# An antibody Fv against a DUF6471 domain-containing protein

## The starting interface

The starting design was an antibody Fv modelled against a DUF6471 domain-containing protein from Pseudomonadota, whose sequence here may represent a single domain. All structures and binding outcomes below were predicted by computer, not measured.

Target: MVDWYQVAGNVLRAELARQGISYRQLATLLAGIGVSETQRSIANKMSRGSFSFAFFLQCMRALGRMDFRVDLTDIS

Starting design: VH: EVQLVESGGDLVKPGGSLKLSCAASGFTFSSYLMSWVRQTPDKRLEWVATITQDGDDTYYPDSVKGRFTISRDNAKNTLYLQMSSLKSEDSAMYYCARISYELGGAFGYWGQGTLVTVSA VL: DIVMTQSPSSLTVTAGEKVTMSCTSSQSDERSRYRNNFLTWYQQKPGQPPKVLIYWVSKRASGVPDRFTGSGSGTDFTLTISSVQAEDLAVYYCQNGNLFNPTFGGGTKLELK

Predicted starting complex, target first:
Amino acid sequence: MVDWYQVAGNVLRAELARQGISYRQLATLLAGIGVSETQRSIANKMSRGSFSFAFFLQCMRALGRMDFRVDLTDIS
Amino acid sequence: EVQLVESGGDLVKPGGSLKLSCAASGFTFSSYLMSWVRQTPDKRLEWVATITQDGDDTYYPDSVKGRFTISRDNAKNTLYLQMSSLKSEDSAMYYCARISYELGGAFGYWGQGTLVTVSA
Amino acid sequence: DIVMTQSPSSLTVTAGEKVTMSCTSSQSDERSRYRNNFLTWYQQKPGQPPKVLIYWVSKRASGVPDRFTGSGSGTDFTLTISSVQAEDLAVYYCQNGNLFNPTFGGGTKLELK
Repeated sequence: MVDWYQVAGNVLRAELARQGISYRQLATLLAGIGVSETQRSIANKMSRGSFSFAFFLQCMRALGRMDFRVDLTDIS
Repeated sequence: EVQLVESGGDLVKPGGSLKLSCAASGFTFSSYLMSWVRQTPDKRLEWVATITQDGDDTYYPDSVKGRFTISRDNAKNTLYLQMSSLKSEDSAMYYCARISYELGGAFGYWGQGTLVTVSA
Repeated sequence: DIVMTQSPSSLTVTAGEKVTMSCTSSQSDERSRYRNNFLTWYQQKPGQPPKVLIYWVSKRASGVPDRFTGSGSGTDFTLTISSVQAEDLAVYYCQNGNLFNPTFGGGTKLELK
């Protein structure tokens, strides 16, 4: 059975890894666009994978992504 | 109304030290990332330091890393820049600046600056 | 470090002319060039600190006249003034929006003839 929470966390972790951005740096980038998050809160959200879609969008914006596409074909 | 007032600029000799202050008012100081940005005599702008809201993280360019320390006292609404091992290249107008999230993280508010001159 | 290259270094124009100036970011790595999307333009008039004109490449700050237009993508960005006014005499700086190492271009000085 697919753990969809793990899939969600992995999608966001992959984007952070692609850009070379740590959770601490993400907290700083989010603060730069007016989103208050801590490194610890980010780590917890990423570990659980149950973060809101709004949080995901905030992360994409803070990372400079103006569009994003998720490929679901390889999830098993 | 947002106000940033820098002070502490002076004439110093190479190798000397100086501490700059920036008094902030008109906004919740502890909610914002703050920076120092300098303008050299040839009018080039150089970022010199950024500090996070609670002071837990600081960032510097290589040109000042190890010589400059940004700090803040949120109870006093004051930003600081401790400068040491000063060089002639550090001569500039030093601005206190607020990272303004309503402007996409740009330096949205600047003080009028405080002048630092490093000369033998 | 990211280098922001502006050209030309100065312009002398007649009031009412269209002006275009450029800014190029050295940050071209596909993995990180999205951070150029925070590209900011500042205007600095004599005796004043810089003022934000344009942020996120193309968004005008509040109170900025619509004759100022920012554009570009990737590593190449432009600021256009569609009809220069006397009050537009200033130096214009671009800045990458990288919070961890913000850097400024060398500036373009706009003068009237």

Numbering runs sequentially along each chain, without an antibody numbering scheme. Antibody residues are marked heavy or light, and all others belong to the target.

The Fv sat over a helical stretch of the target from R24 to I33. Heavy D57 formed a salt bridge with R24, heavy Y59 hydrogen-bonded to T28, heavy L33 rested on A31, and heavy Y101 covered I33 and G34. Light L99 and F100 lay against T28 and L29. CDR-L1 reached across to R18, Q19 and the loop from G64 to M66, while light W56 and K59 lay beside R61. Each trial was compared with the working design, the best variant up to that point.

## CDR-L1 and the helix bearing A31

Trial 1 made three light-chain mutations, Y to L at position 34, F to E at 38 and F to P at 100, and was predicted to bind far worse. The aromatic rings had covered Q19, G64 and R65 (light Y34), A62 and G64 (light F38), and Q25, T28 and L29 (light F100). The variant could not be placed reliably. Losing so much ring surface may have been costly, but no single mutation could be blamed.

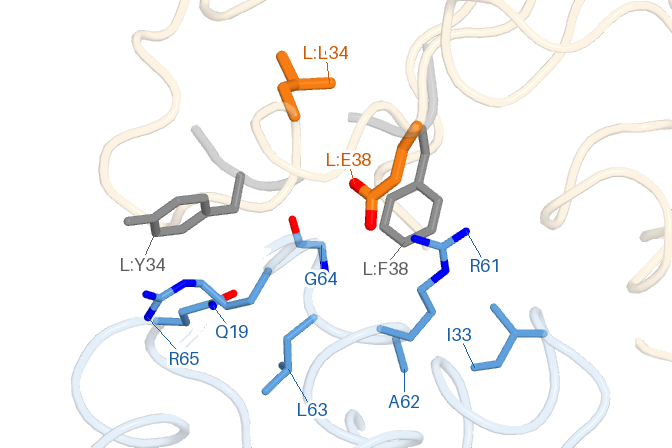
Light Y34L and F38E laid onto the earlier pose near target Q19, A62, G64 and R65, with old side chains gray, new ones orange and target residues blue. These views use one predicted model apiece and draw its polar contacts as dashes; the discussion ignores those that don't recur across predictions.

In trial 2, R to V at light position 31 left predicted binding about the same. The arginine had packed against R18, whereas valine touched Q19, and heavy L33 picked up T28. A long, charged side chain seemed dispensable here, and the starting design was retained.

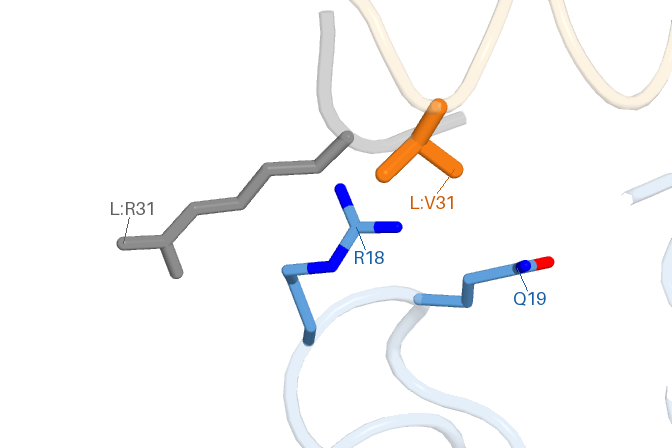
Light R31V beside target R18 and Q19.

Trial 3 combined heavy L to F at position 33, heavy D to S at 57 and light L to M at 99, and scored far below the working design. No dependable pose emerged. Serine could not have kept the salt bridge to R24, and the leucines on A31 and on T28 and L29 were replaced at the same time, so the causes could not be separated.

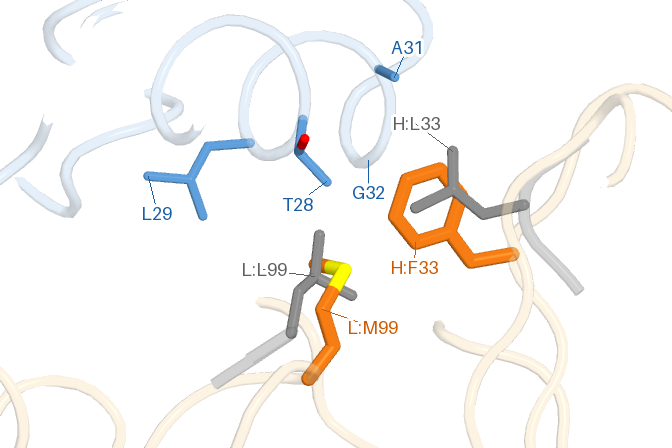
Light L99M and heavy L33F with target T28, L29, A31 and G32.

Trial 4, L to Y at heavy position 33, was predicted to diminish binding. Tyrosine touched T28 as well as A31, and light F38 gained I33, but heavy D57 no longer packed against R24. The larger ring may have disturbed the fit along the helix.

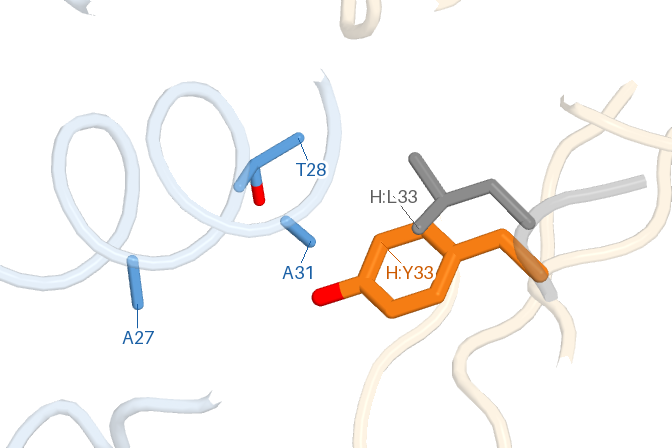
Heavy L33Y near target A27, T28 and A31.

## The CDR-H3, CDR-H2 and CDR-L3 contacts

Y to H at heavy position 101, in trial 5, was predicted to boost binding and entered the working design. Histidine covered I33 and G34 just as tyrosine had, so the contacts did not explain the gain. A smaller ring may simply have fitted the end of the helix better.

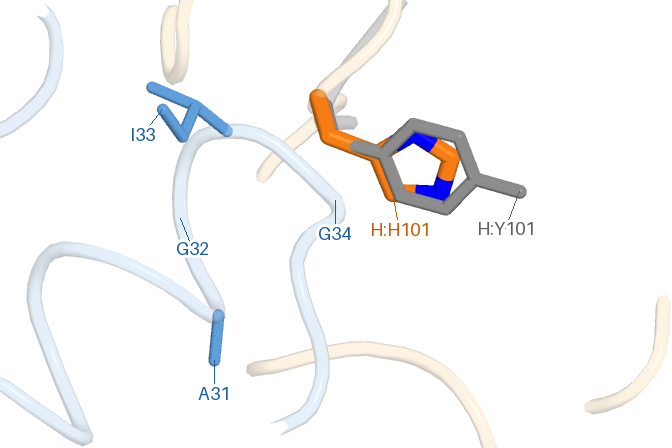
Heavy Y101H against target A31, G32, I33 and G34.

Trial 6 changed heavy D to H at position 56, heavy Y to K at 59 and light F to L at 38. It was predicted to bind far worse, and its pose was uncertain. Heavy D56 had only grazed R24, but heavy Y59 had packed and hydrogen-bonded at T28, and light F38 had spanned A62, L63 and G64. Losing either ring, or adding positive charge near R24, could have contributed.

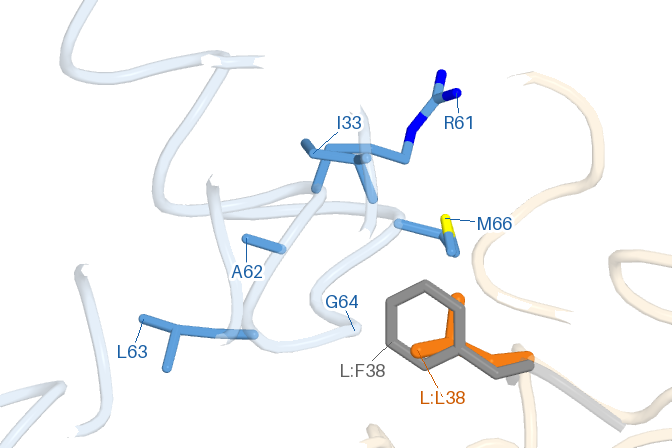
Light F38L laid onto the earlier pose near target A62, L63 and G64.

Trial 7 introduced heavy Q to L at position 53, light F to M at 38 and light F to Y at 100, and scored far below the working design. Heavy Q53 had made only glancing contact with A31, whereas the phenylalanines had been well engaged, at A62 to G64 and at Q25, T28 and L29. Without a trustworthy pose, the loss could not be assigned.

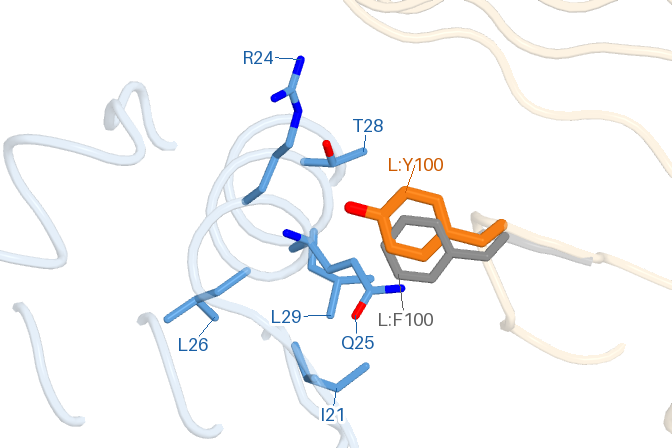
Light F100Y laid onto the earlier pose near target Q25, T28 and L29.

In trial 8, F to L at light position 100 scored above the working design and was carried forward. Leucine kept the contacts with Q25, T28 and L29. This helical surface apparently needed no ring, and a smaller, branched side chain may have settled against it more easily.

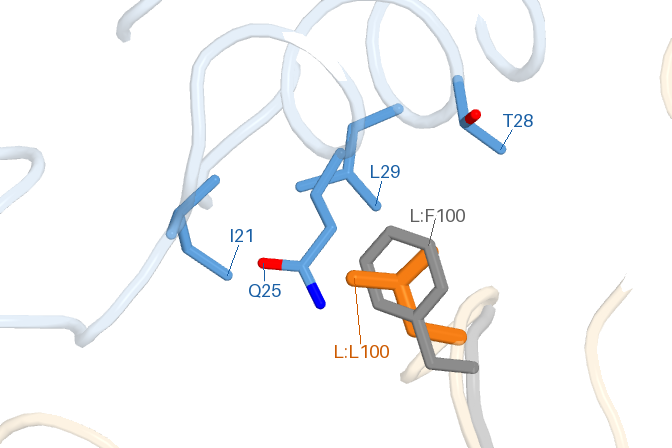
Light F100L against target I21, Q25, T28 and L29.

## The arginines flanking the central helix

Trial 9, D to G at heavy position 57, was predicted to bind worse. Aspartate had packed against R24 and paired with its charge, while glycine scarcely reached it. The salt bridge therefore appeared useful, although glycine may also have loosened CDR-H2.

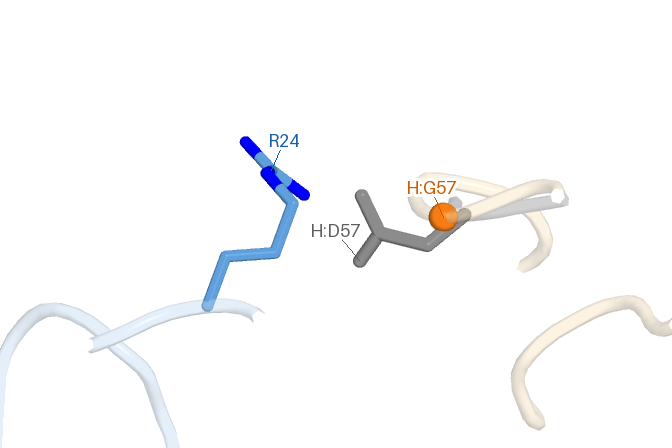
Heavy D57G beside target R24.

Trial 10 changed Y to E at light position 34, which was predicted to boost binding and joined the working design. Tyrosine had packed on Q19, G64 and R65 and hydrogen-bonded to R65. Glutamate preserved that packing and formed salt bridges with R18 and R65, and the backbone of light E30 gained a hydrogen bond to R18. These gains presumably outweighed the new proximity of like charges, light E34 to E15 and light R33 to R18.

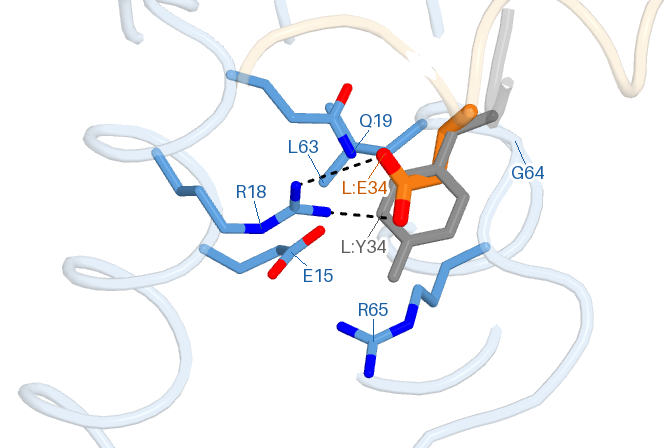
Light Y34E among target E15, R18, Q19, G64 and R65.

## Around T28 and the CDR-L1 edge

L to I at light position 99, in trial 11, scored about level with the working design and was not kept. Leucine had by then been touching only L29, and isoleucine reached T28 as well. Either branched hydrophobic residue seemed adequate.

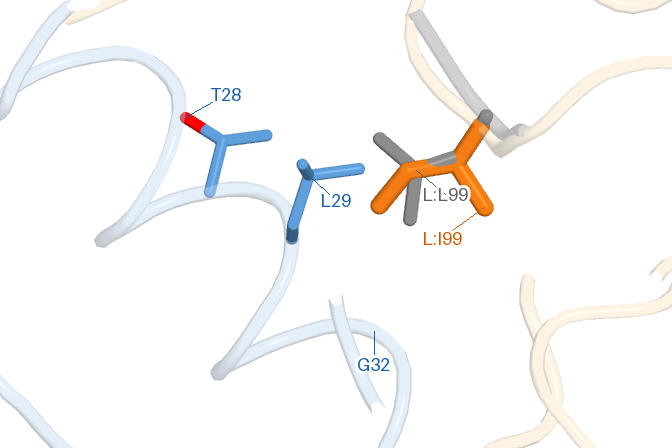
Light L99I near target T28, L29 and G32.

In trial 12, L to R at heavy position 33 was predicted to diminish binding sharply. Leucine had rested on A31, and with arginine the complex had no convincing pose. A long, charged side chain was probably hard to accommodate against this small nonpolar residue.

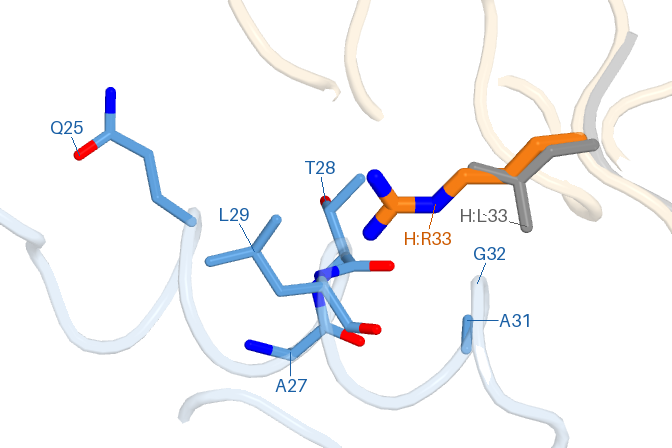
Heavy L33R laid onto the earlier pose near target T28, A31 and G32.

Trial 13 made three heavy-chain mutations, T to Y at position 52, D to E at 57 and G to A at 105, and scored far below the working design. Heavy T52 had packed on T28, heavy D57 had paired with R24, and heavy G105 had brushed G32. Each replacement was larger, which suggested crowding, but the pose was too uncertain to show where.

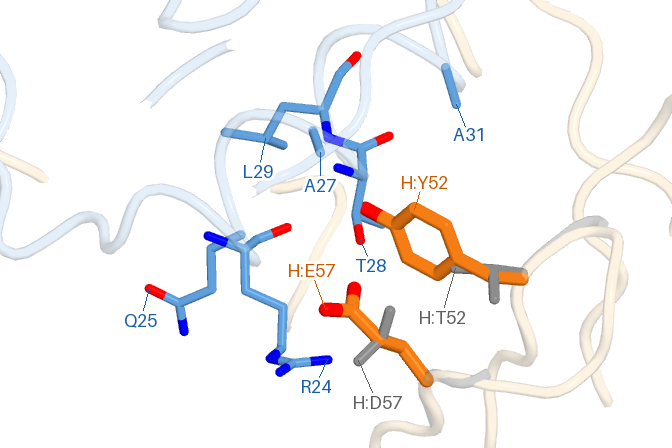
Heavy T52Y and D57E laid onto the earlier pose near target R24, T28 and A31.

Trial 14, E to D at light position 34, was predicted to bind worse. Aspartate kept the salt bridge to R18 and stayed near E15, but lost the bridge to R65 and the packing on Q19, G64 and R65. The backbone bond from light E30 also disappeared. Negative charge alone was apparently insufficient without the length to reach the loop.

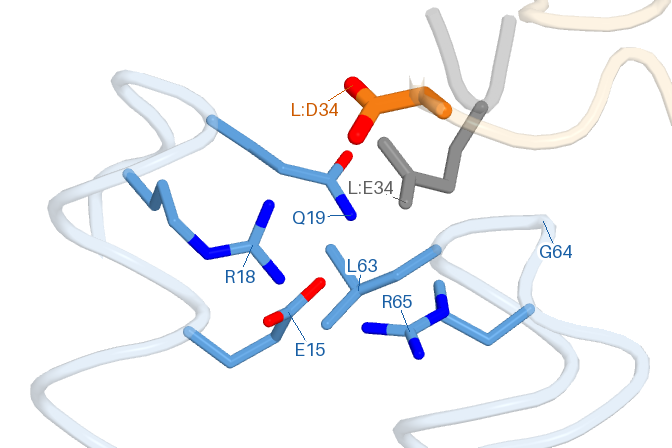
Light E34D among target E15, R18, Q19, G64 and R65.

With L to F at heavy position 33, trial 15 scored far below the working design. Phenylalanine touched both T28 and A31, and new hydrogen bonds joined heavy G105 to G32 and light R35 to Q19. However, heavy T52 came off T28 and light F38 off L63. As with tyrosine, the ring seemed to gain contact at the expense of the surrounding fit.

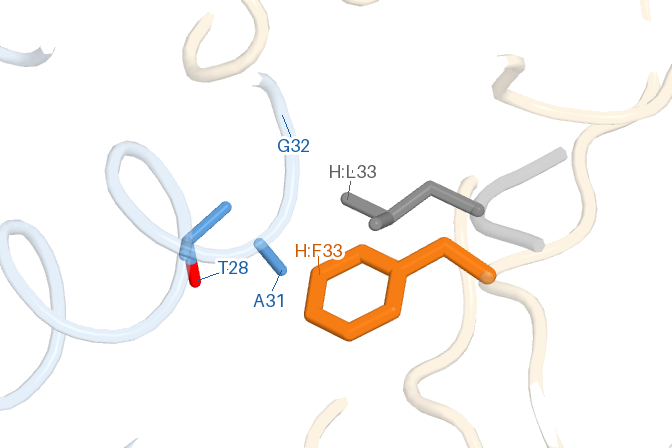
Heavy L33F against target T28, A31 and G32.

## CDR-H3 and the light-chain loops

Trial 16 combined heavy T to V at position 52, heavy H to Y at 101 and light E to Y at 34, and was predicted to bind far worse. Valine still packed on T28, and heavy Y101 on I33 and G34. Light Y34 hydrogen-bonded to R65 but could not replace the salt bridges. Undoing the gains of trials 5 and 10 plausibly explained much of the drop, leaving the effect of valine unknown.

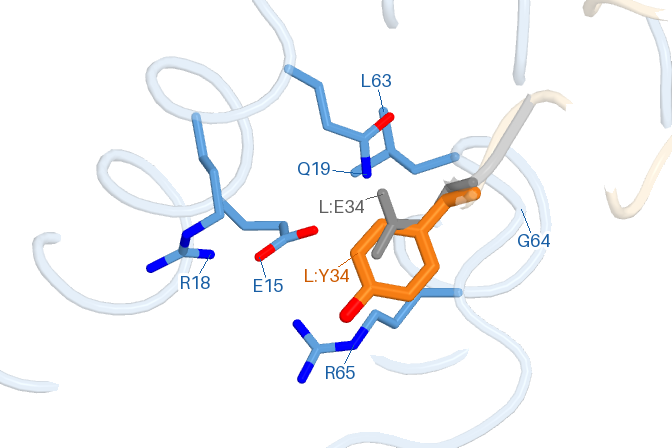
Light E34Y among target E15, R18, Q19, G64 and R65.

Trial 17 combined heavy G to F at position 104, light E to Y at 34 and light N to W at 98. It was predicted to bind better, and all three mutations were carried forward. Heavy G104 had merely skimmed G32, whereas phenylalanine packed on R61, a contact that light W56 lost. Light N98 had touched L29, and tryptophan extended across I21, L29 and L63. Light Y34 gave up the salt bridges but packed on G64 and R65 and hydrogen-bonded to R65. Elsewhere, heavy I99 gained G32, light R35 bonded to the Q19 backbone, and light F38 shifted from L63 to A62. The added hydrophobic packing may have outweighed the lost charge pairs, though no mutation was isolated.

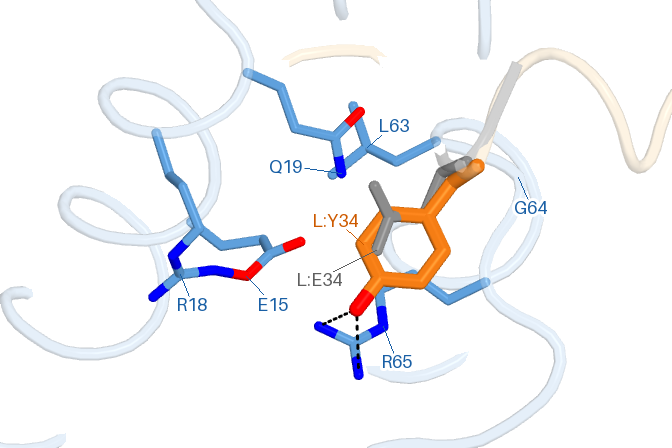
Light E34Y with target R18, Q19, G64 and R65.

Trial 18, with heavy T to L at position 52, heavy H to Y at 101 and light R to N at 31, scored far below the working design. Leucine made little of threonine's contact with T28, and asparagine touched R18 where arginine had touched Q19. Heavy Y101 still covered I33 and G34, but heavy I99 lost G32, while light W56 regained R61. The drop agreed with the earlier preference for histidine, although the other mutations may have shared in it.

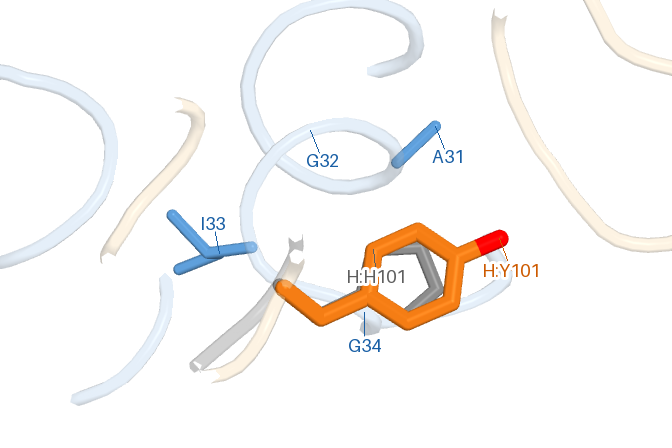
Heavy H101Y against target A31, G32, I33 and G34.

## The interface as a whole

The design from trial 17 was the best overall. Its interface was modelled with confidence, and it was predicted to bind far better than the start. It differed at heavy H101 and F104 and at light W98 and L100, with light position 34 back at tyrosine.

Final design: VH: EVQLVESGGDLVKPGGSLKLSCAASGFTFSSYLMSWVRQTPDKRLEWVATITQDGDDTYYPDSVKGRFTISRDNAKNTLYLQMSSLKSEDSAMYYCARISHELFGAFGYWGQGTLVTVSA VL: DIVMTQSPSSLTVTAGEKVTMSCTSSQSDERSRYRNNFLTWYQQKPGQPPKVLIYWVSKRASGVPDRFTGSGSGTDFTLTISSVQAEDLAVYYCQNGWLLNPTFGGGTKLELK

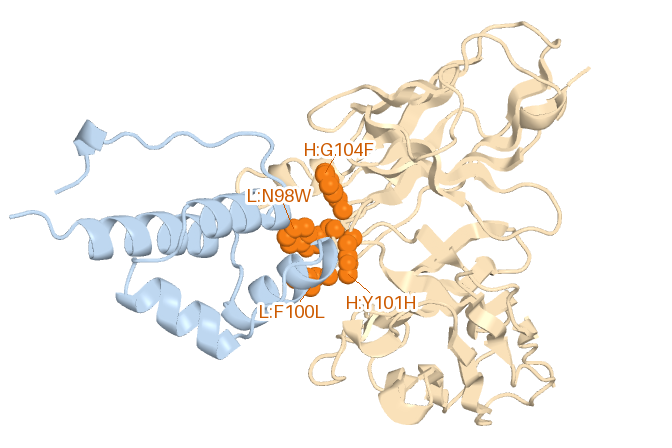
The final complex, with the target pale blue, the binder pale orange and side chains that differ from the start as orange spheres.

Along the target's central helix, the predictions favored modestly sized side chains: leucine at heavy 33 on A31, leucine at light 100 on Q25, T28 and L29, leucine or isoleucine at light 99, and histidine at heavy 101 on I33 and G34. Larger rings were favored at light 98, across I21, L29 and L63, and at heavy 104, against R61, though only as part of one combined change.

At the edges, the predictions favored aspartate at heavy 57 to pair with R24, and a polar side chain at light 34 long enough to reach R65. Glutamate scored above tyrosine there in a direct comparison, but was never tried alongside the two added rings. Light 31 tolerated valine.

The predictions argued against aromatic residues or arginine at heavy 33, glycine at heavy 57, and aspartate in place of glutamate at light 34. Heavy T52, heavy Y59 and light F38 also seemed prudent to keep, although they were replaced only in combinations, so their individual importance remained uncertain.